# Side-chain changes in a minibinder against thioredoxin

The target is thioredoxin from Paenibacillaceae.

Target sequence: MSVQEVNDSTFDSSIAKQGLTLVDFGAVWCPPCKALLPIMDTLSTERGDALRVLKVDCDDSPETASRYGVMSMPTVIVFHDGEPVEKLVGLRPKSAYENVLDKYAVKA

Starting binder sequence: DEPRRFYARAEAINSPEQMREFFKETYQYQWEDLMAVEDPERRARIEALLLENFALFIRWRLAQMNGGARAELAAIKAEKKRLGRRILALYDQ

The two are predicted to dock like this:
């Protein structure tokens, strides 16, 4: 499964009600946001059905960005069972995202 | 709280220098990426476009709050996308 692009009208329905959703907030003009995309693609491929990965363009979806207090980009928010549980600001190594996902994945 | 501070700050802008400072406060990591560009001419060109795009973002947010027309909101979003592609292209040079 690949990263699913969502917007202000589709965001809420795209968050998994059970399990993990990883949301990448970025913008076209943001070079580290571009650098994060292959990390998100890899996580999506490796985790398969255990992880839903969404992408939000903050220029297209300012309501969603504002709701979650996204000020600097990229920002990644991890949702567990439909609720936001972690927020990582800035481009991080893949292991930083893995550590957060692993924290919640065992419980499933 | 943070969204209210954003709007209050946005309404207080009266100069290009205040716009730059607001961008730096809002997009700290983006400012660091800009400062990493070695060529001062390219850096200045990127900055100008970033600030123009940020001004459009502010206009979009304020217009949305005030019930702005859908066509106006859509036009601003389309222009922001065009600016974004130009910004990215300058970074890739």

All structures and outcomes described here are computed predictions, not laboratory measurements.

## 1. Y27V+Y29W

With Y27V+Y29W, the binder ranks far lower than the starting design. Originally, binder Y27 lies against target W29, M71 and M73, and binder Y29 against target S72, V89 and G90. The variant cannot be placed reliably on the target, and the effects of shrinking one side chain and enlarging the other cannot be separated. Neither change is kept.

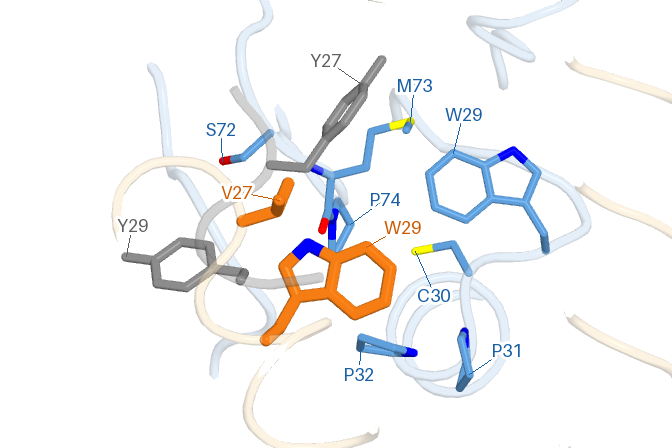
Y27V+Y29W near target W29, P32, S72 and M73, with old side chains gray, new ones orange and target residues blue. Each close-up shows one of several predicted models, with close polar atoms joined by dashes; only those that persist from model to model count as bonds in the text.

## 2. W60T

Predicted affinity falls with W60T. Binder W60, in helix 4, rests on target P62. The variant's binding geometry is uncertain, but threonine is probably too small to replace an aromatic ring against proline. Tryptophan stays.

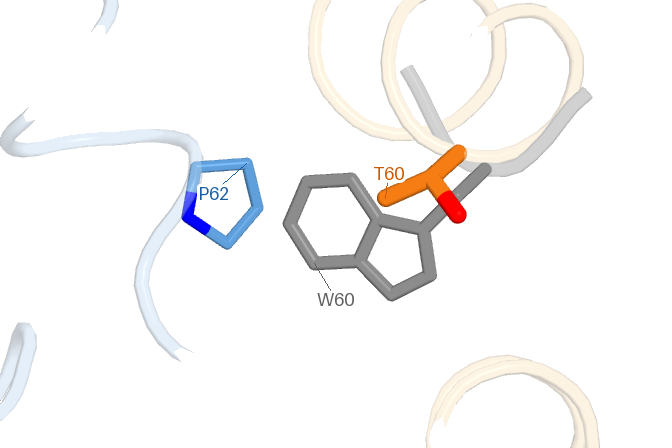
W60T beside target P62, with the variant laid onto the earlier pose.

## 3. Q30L+K81N

Q30L+K81N is computed to be unfavorable and is dropped. Binder Q30 touches target W29 and M73 and hydrogen-bonds to the latter's backbone, while binder K81 forms a salt bridge with target D60. Leucine lacks the amide and asparagine the charge, so either loss could matter, though no dependable structure shows which.

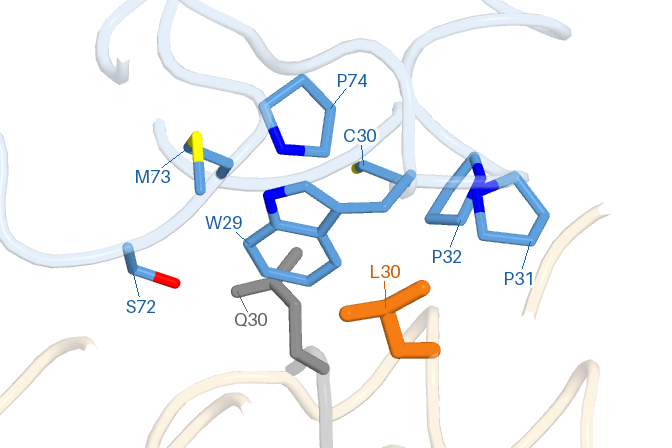
Q30L among target W29, C30, P32 and M73.

## 4. N53A

N53A makes the design far less likely to bind, by the model, so asparagine remains. Binder N53, in helix 4, only grazes target W29 and D59, and the variant has no well-defined placement. Such light contacts do not explain so large an effect.

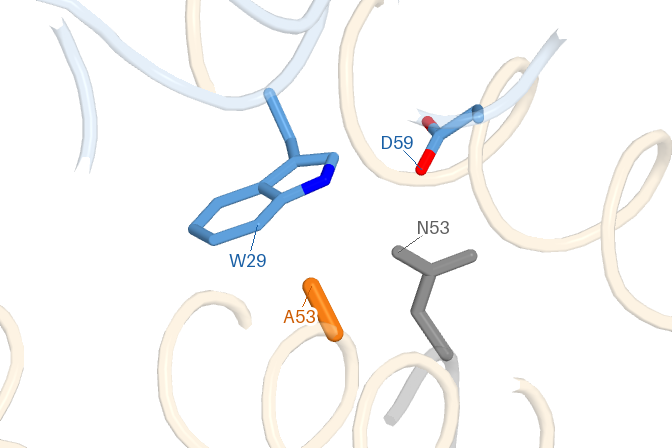
N53A beside target W29 and D59.

## 5. R61L+I87M

The pair R61L+I87M ranks lower and is not retained. Binder R61 meets target P62 and hydrogen-bonds to target S66, while binder I87 sits against target W29. A leucine side chain cannot make that bond, and methionine may fit the ring differently. With the new arrangement unresolved, neither can be singled out.

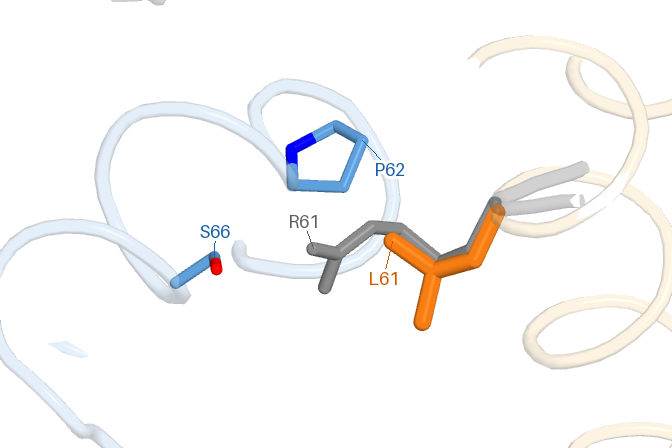
R61L near target P62 and S66, superimposed on the earlier pose.

## 6. D33L+Y91G

After D33L+Y91G, predicted affinity falls sharply, and both changes are discarded. Binder D33 contacts target P32, and binder Y91 covers target P31. Glycine removes the aromatic ring and may loosen helix 5, but the leucine could also contribute, and the variant's own contacts are uncertain.

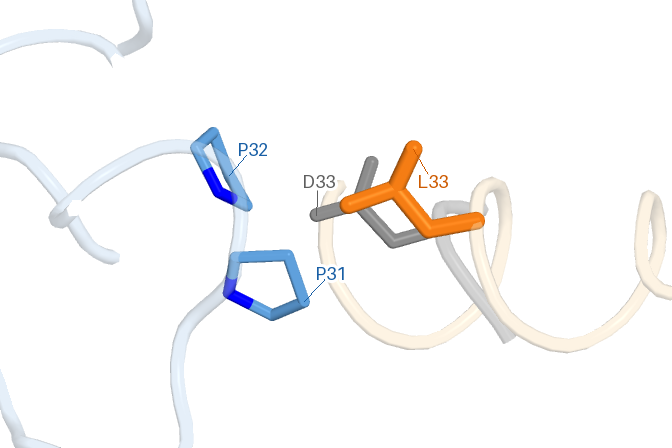
D33L near target P31 and P32, overlaid on the earlier pose.

## 7. L50E

L50E is computed to be strongly unfavorable. Binder L50, in helix 4, makes a nonpolar contact with target W29. No reliable complex emerges for the variant, plausibly because holding a charged carboxylate against that ring costs it favorable contact with water. Leucine is retained.

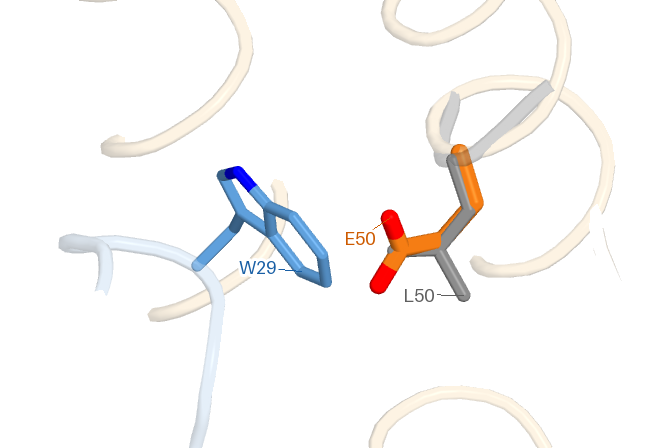
L50E beside target W29, with the variant placed in the earlier pose.

## 8. Q64A

Q64A leaves predicted affinity about the same. Binder Q64 hydrogen-bonds to target E63, whereas alanine makes no lasting contact, and binder Y27 also loses touch with target W29. The hydrogen bond therefore appears dispensable. The starting sequence is still the best design so far.

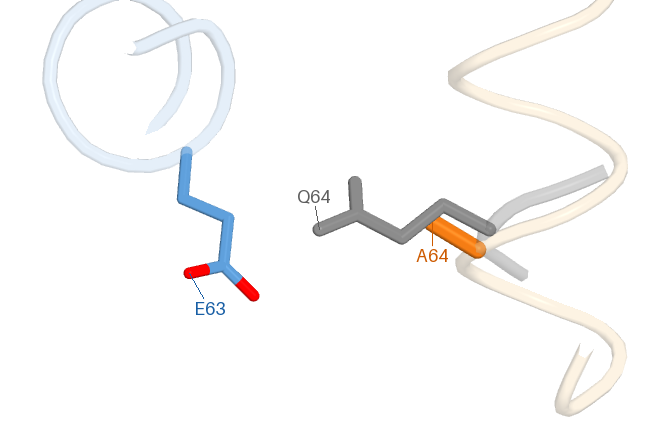
Q64A beside target E63.

## 9. Y29D+Q64F

With Y29D+Q64F, predicted affinity rises sharply, giving a new best design so far. Where binder Y29 lay across target S72, V89 and G90, the aspartate meets target P32 and hydrogen-bonds to the backbone of target L91; a carboxylate is a good partner for a backbone NH. Binder F64 trades the hydrogen bond to target E63 for packing against E63 and S66.

Elsewhere, binder Y27 leaves target W29, M71 and M73, while binder P3, F6 and Y7 reach M71. The interface seems to resettle, and the credit belongs to the two changes jointly.

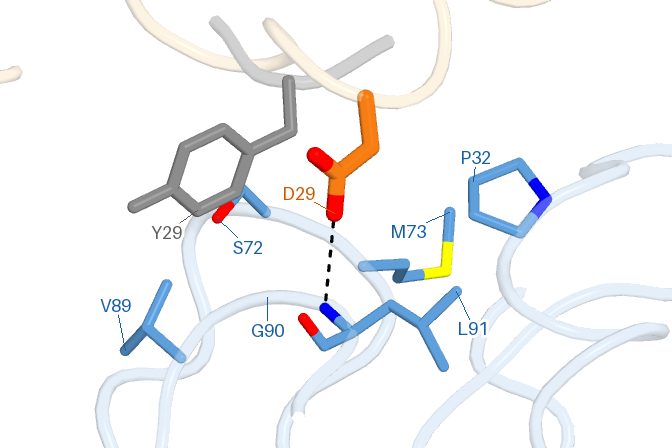
Y29D among target P32, S72, V89, G90 and L91.

## 10. L88M

L88M ranks far lower than the best design so far and is dropped. Binder L88, in helix 5, touches target W29, and methionine additionally reaches target V28 and P31. Meanwhile, binder Y27 returns to target W29 and M73, and binder P3 and Y7 lose target M71. The longer side chain may be pushing the interface partly back toward its earlier arrangement.

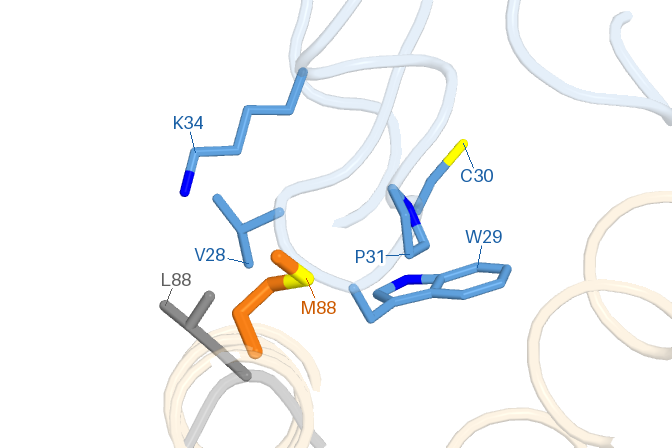
L88M near target V28, W29 and P31.

## 11. N53H

The ranking is essentially unchanged by N53H, which is not carried forward. Binder N53 only brushes target W29, whereas histidine lies against it and hydrogen-bonds to target D59. Binder Y7 loses target M71, perhaps offsetting these gains. Together with step 4, this suggests that the position suits a polar side chain larger than alanine.

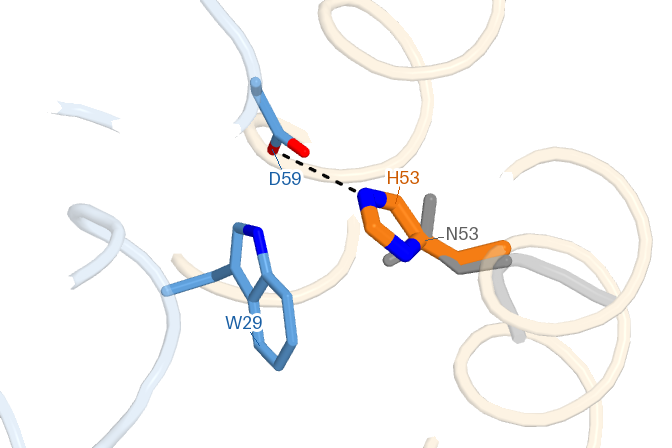
N53H beside target W29 and D59.

## 12. D33A

D33A is computed to be favorable and joins the best design so far. Both side chains touch target P31 from helix 3, and binder D92 now regains a salt bridge with target K34. Alanine probably helps by removing a charge beside the nonpolar proline ring, and it also suits a helix better than aspartate.

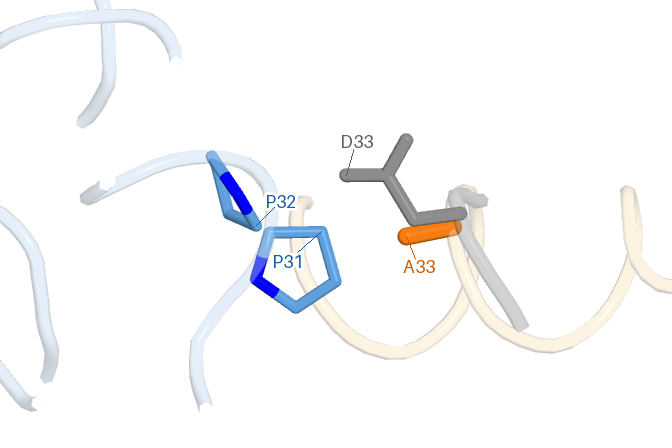
D33A beside target P31 and P32.

## 13. Y27Q

By the model, Y27Q makes the design more likely to bind, and it is kept. This binder loop residue retains its contact with target S72 and adds a hydrogen bond to the backbone of target M71. Binder D29 gains target P74 and G90, while binder Q30 loses target C30 and P32. The slimmer, polar side chain may anchor the loop and let the nearby aspartate settle closer.

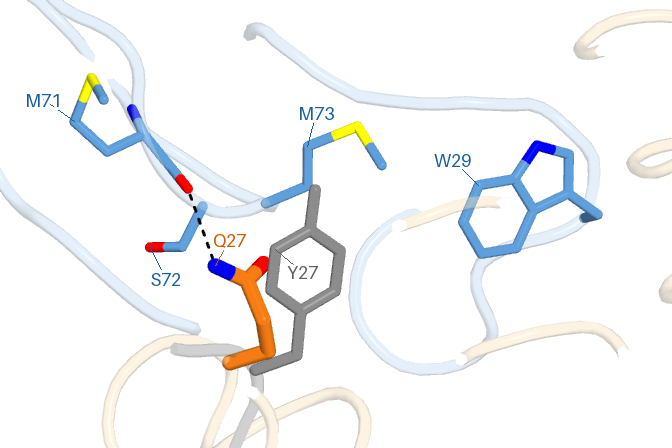
Y27Q among target W29, M71, S72 and M73.

## 14. P3R

Predicted affinity holds about steady with P3R, so proline stays. Binder P3, in helix 1, scarcely reaches target G69 and M71. Arginine lies along M71 and hydrogen-bonds to the backbone of target R67, but the cost of ordering its flexible side chain may cancel the benefit.

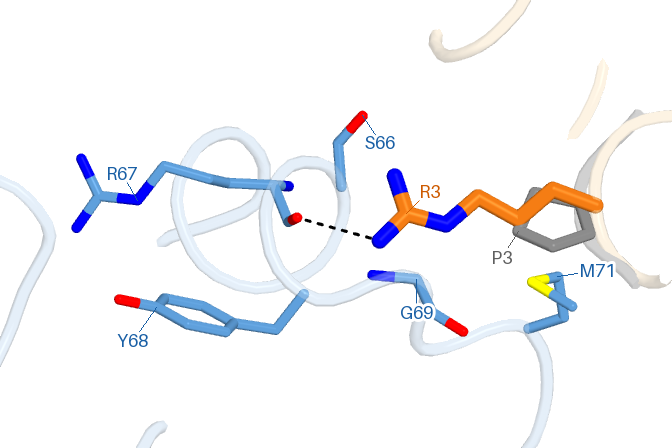
P3R near target R67, G69 and M71.

## 15. Q30I+A33V

Q30I+A33V ranks about level with the best design so far and is not adopted. Binder I30 keeps glutamine's contact with target W29 and adds target C30 and P32, while binder V33, like alanine, touches target P31. However, binder D29 loses target P74, and binder D92 its salt bridge with target K34. Gains and losses may balance.

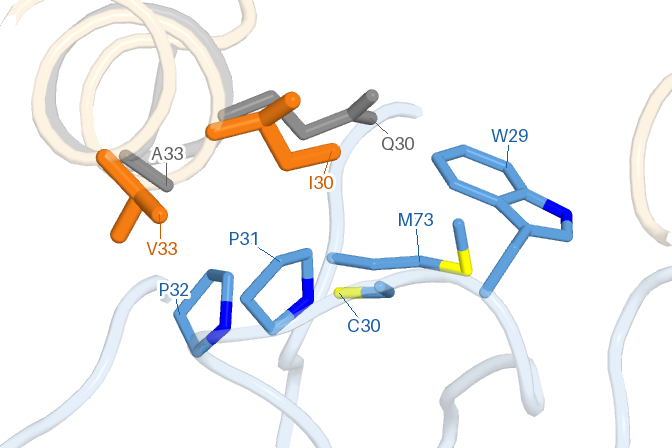
Q30I+A33V near target W29, C30, P31 and P32.

## 16. K80R

K80R is computed to be roughly neutral, and lysine is retained. Either residue forms a salt bridge from helix 5 to target D59, which suggests that the shape of the positive group matters little here.

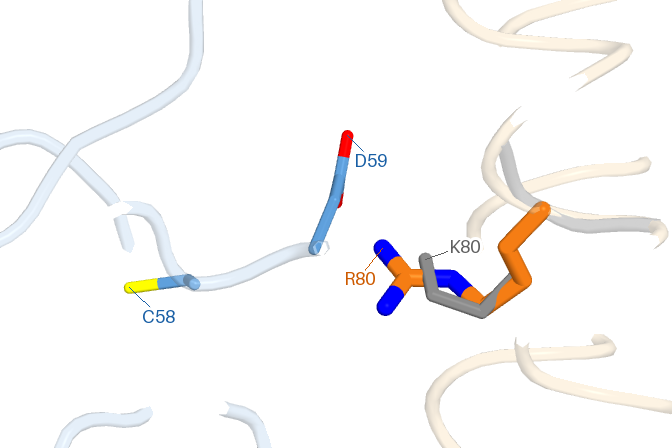
K80R beside target C58 and D59.

## 17. F64Q+G84Y

Predicted affinity falls with F64Q+G84Y, and neither change is kept. Binder F64 rests against target E63 and S66, whereas glutamine only skims them and P62. Binder Y84 lies against target W29, which glycine hardly reached. Lost phenylalanine packing could explain the result, but so could crowding by the tyrosine.

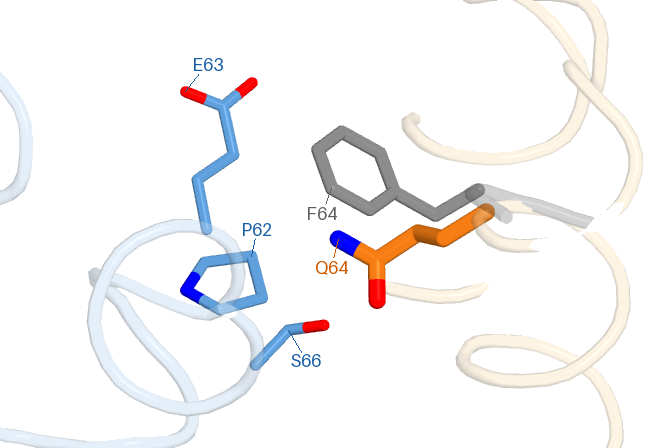
F64Q near target P62, E63 and S66.

## 18. Q27V

The Q27V variant ranks lower, so glutamine remains. Valine preserves the contact with target S72 but cannot reproduce the hydrogen bond to the backbone of target M71, and binder D29 loses target P74. This supports the inference from step 13 that the amide helps position the loop.

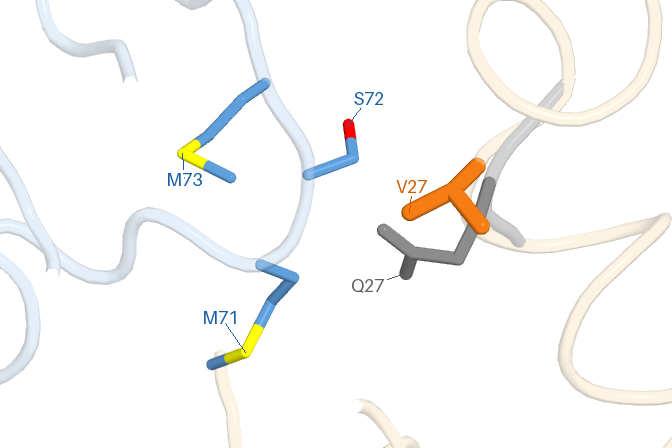
Q27V beside target M71, S72 and M73.

## What the predictions favor

The best design overall carries Y27Q+Y29D+D33A+Q64F. It ranks far higher than the start, and its interface is predicted with confidence.

Final binder sequence: DEPRRFYARAEAINSPEQMREFFKETQQDQWEALMAVEDPERRARIEALLLENFALFIRWRLAFMNGGARAELAAIKAEKKRLGRRILALYDQ

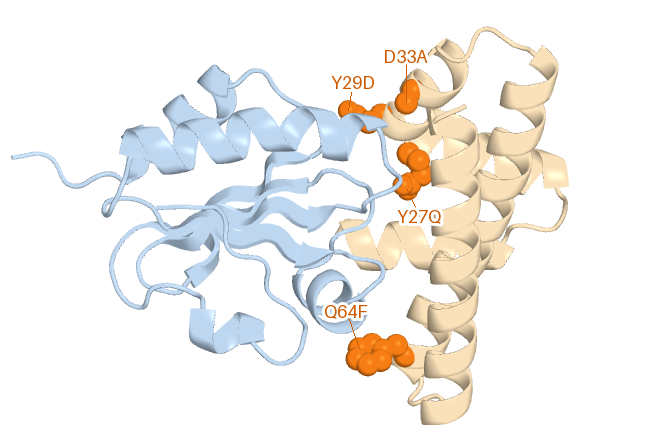
The final complex, with the target pale blue, the binder pale orange and side chains that differ from the start as orange spheres.

The predictions favor nonpolar cover for the target's exposed rings. Binder L50, I87 and L88 surround target W29, alongside binder Q30. A small, uncharged binder A33 and an aromatic Y91 meet target P31, and binder W60 covers target P62. Binder F6, Y7 and F57 add aromatic contacts with target M71.

The target's backbone appears to suit compact polar partners: binder Q27 for target M71, and binder D29 for target L91. The aspartate is favored in combination with binder F64, which lies against target E63 and S66. Binder R61 and K77 also bond to the backbone, at target V70 and D60. Complementary charges pair binder K80, K81 and D92 with target D59, D60 and K34, respectively.

The single changes to avoid in the binder, by the model, are glutamate at position 50, alanine at 53, threonine at 60, methionine at 88 and valine at 27. Extra local contacts, as made by histidine at 53 or arginine at 3, do not by themselves raise predicted affinity.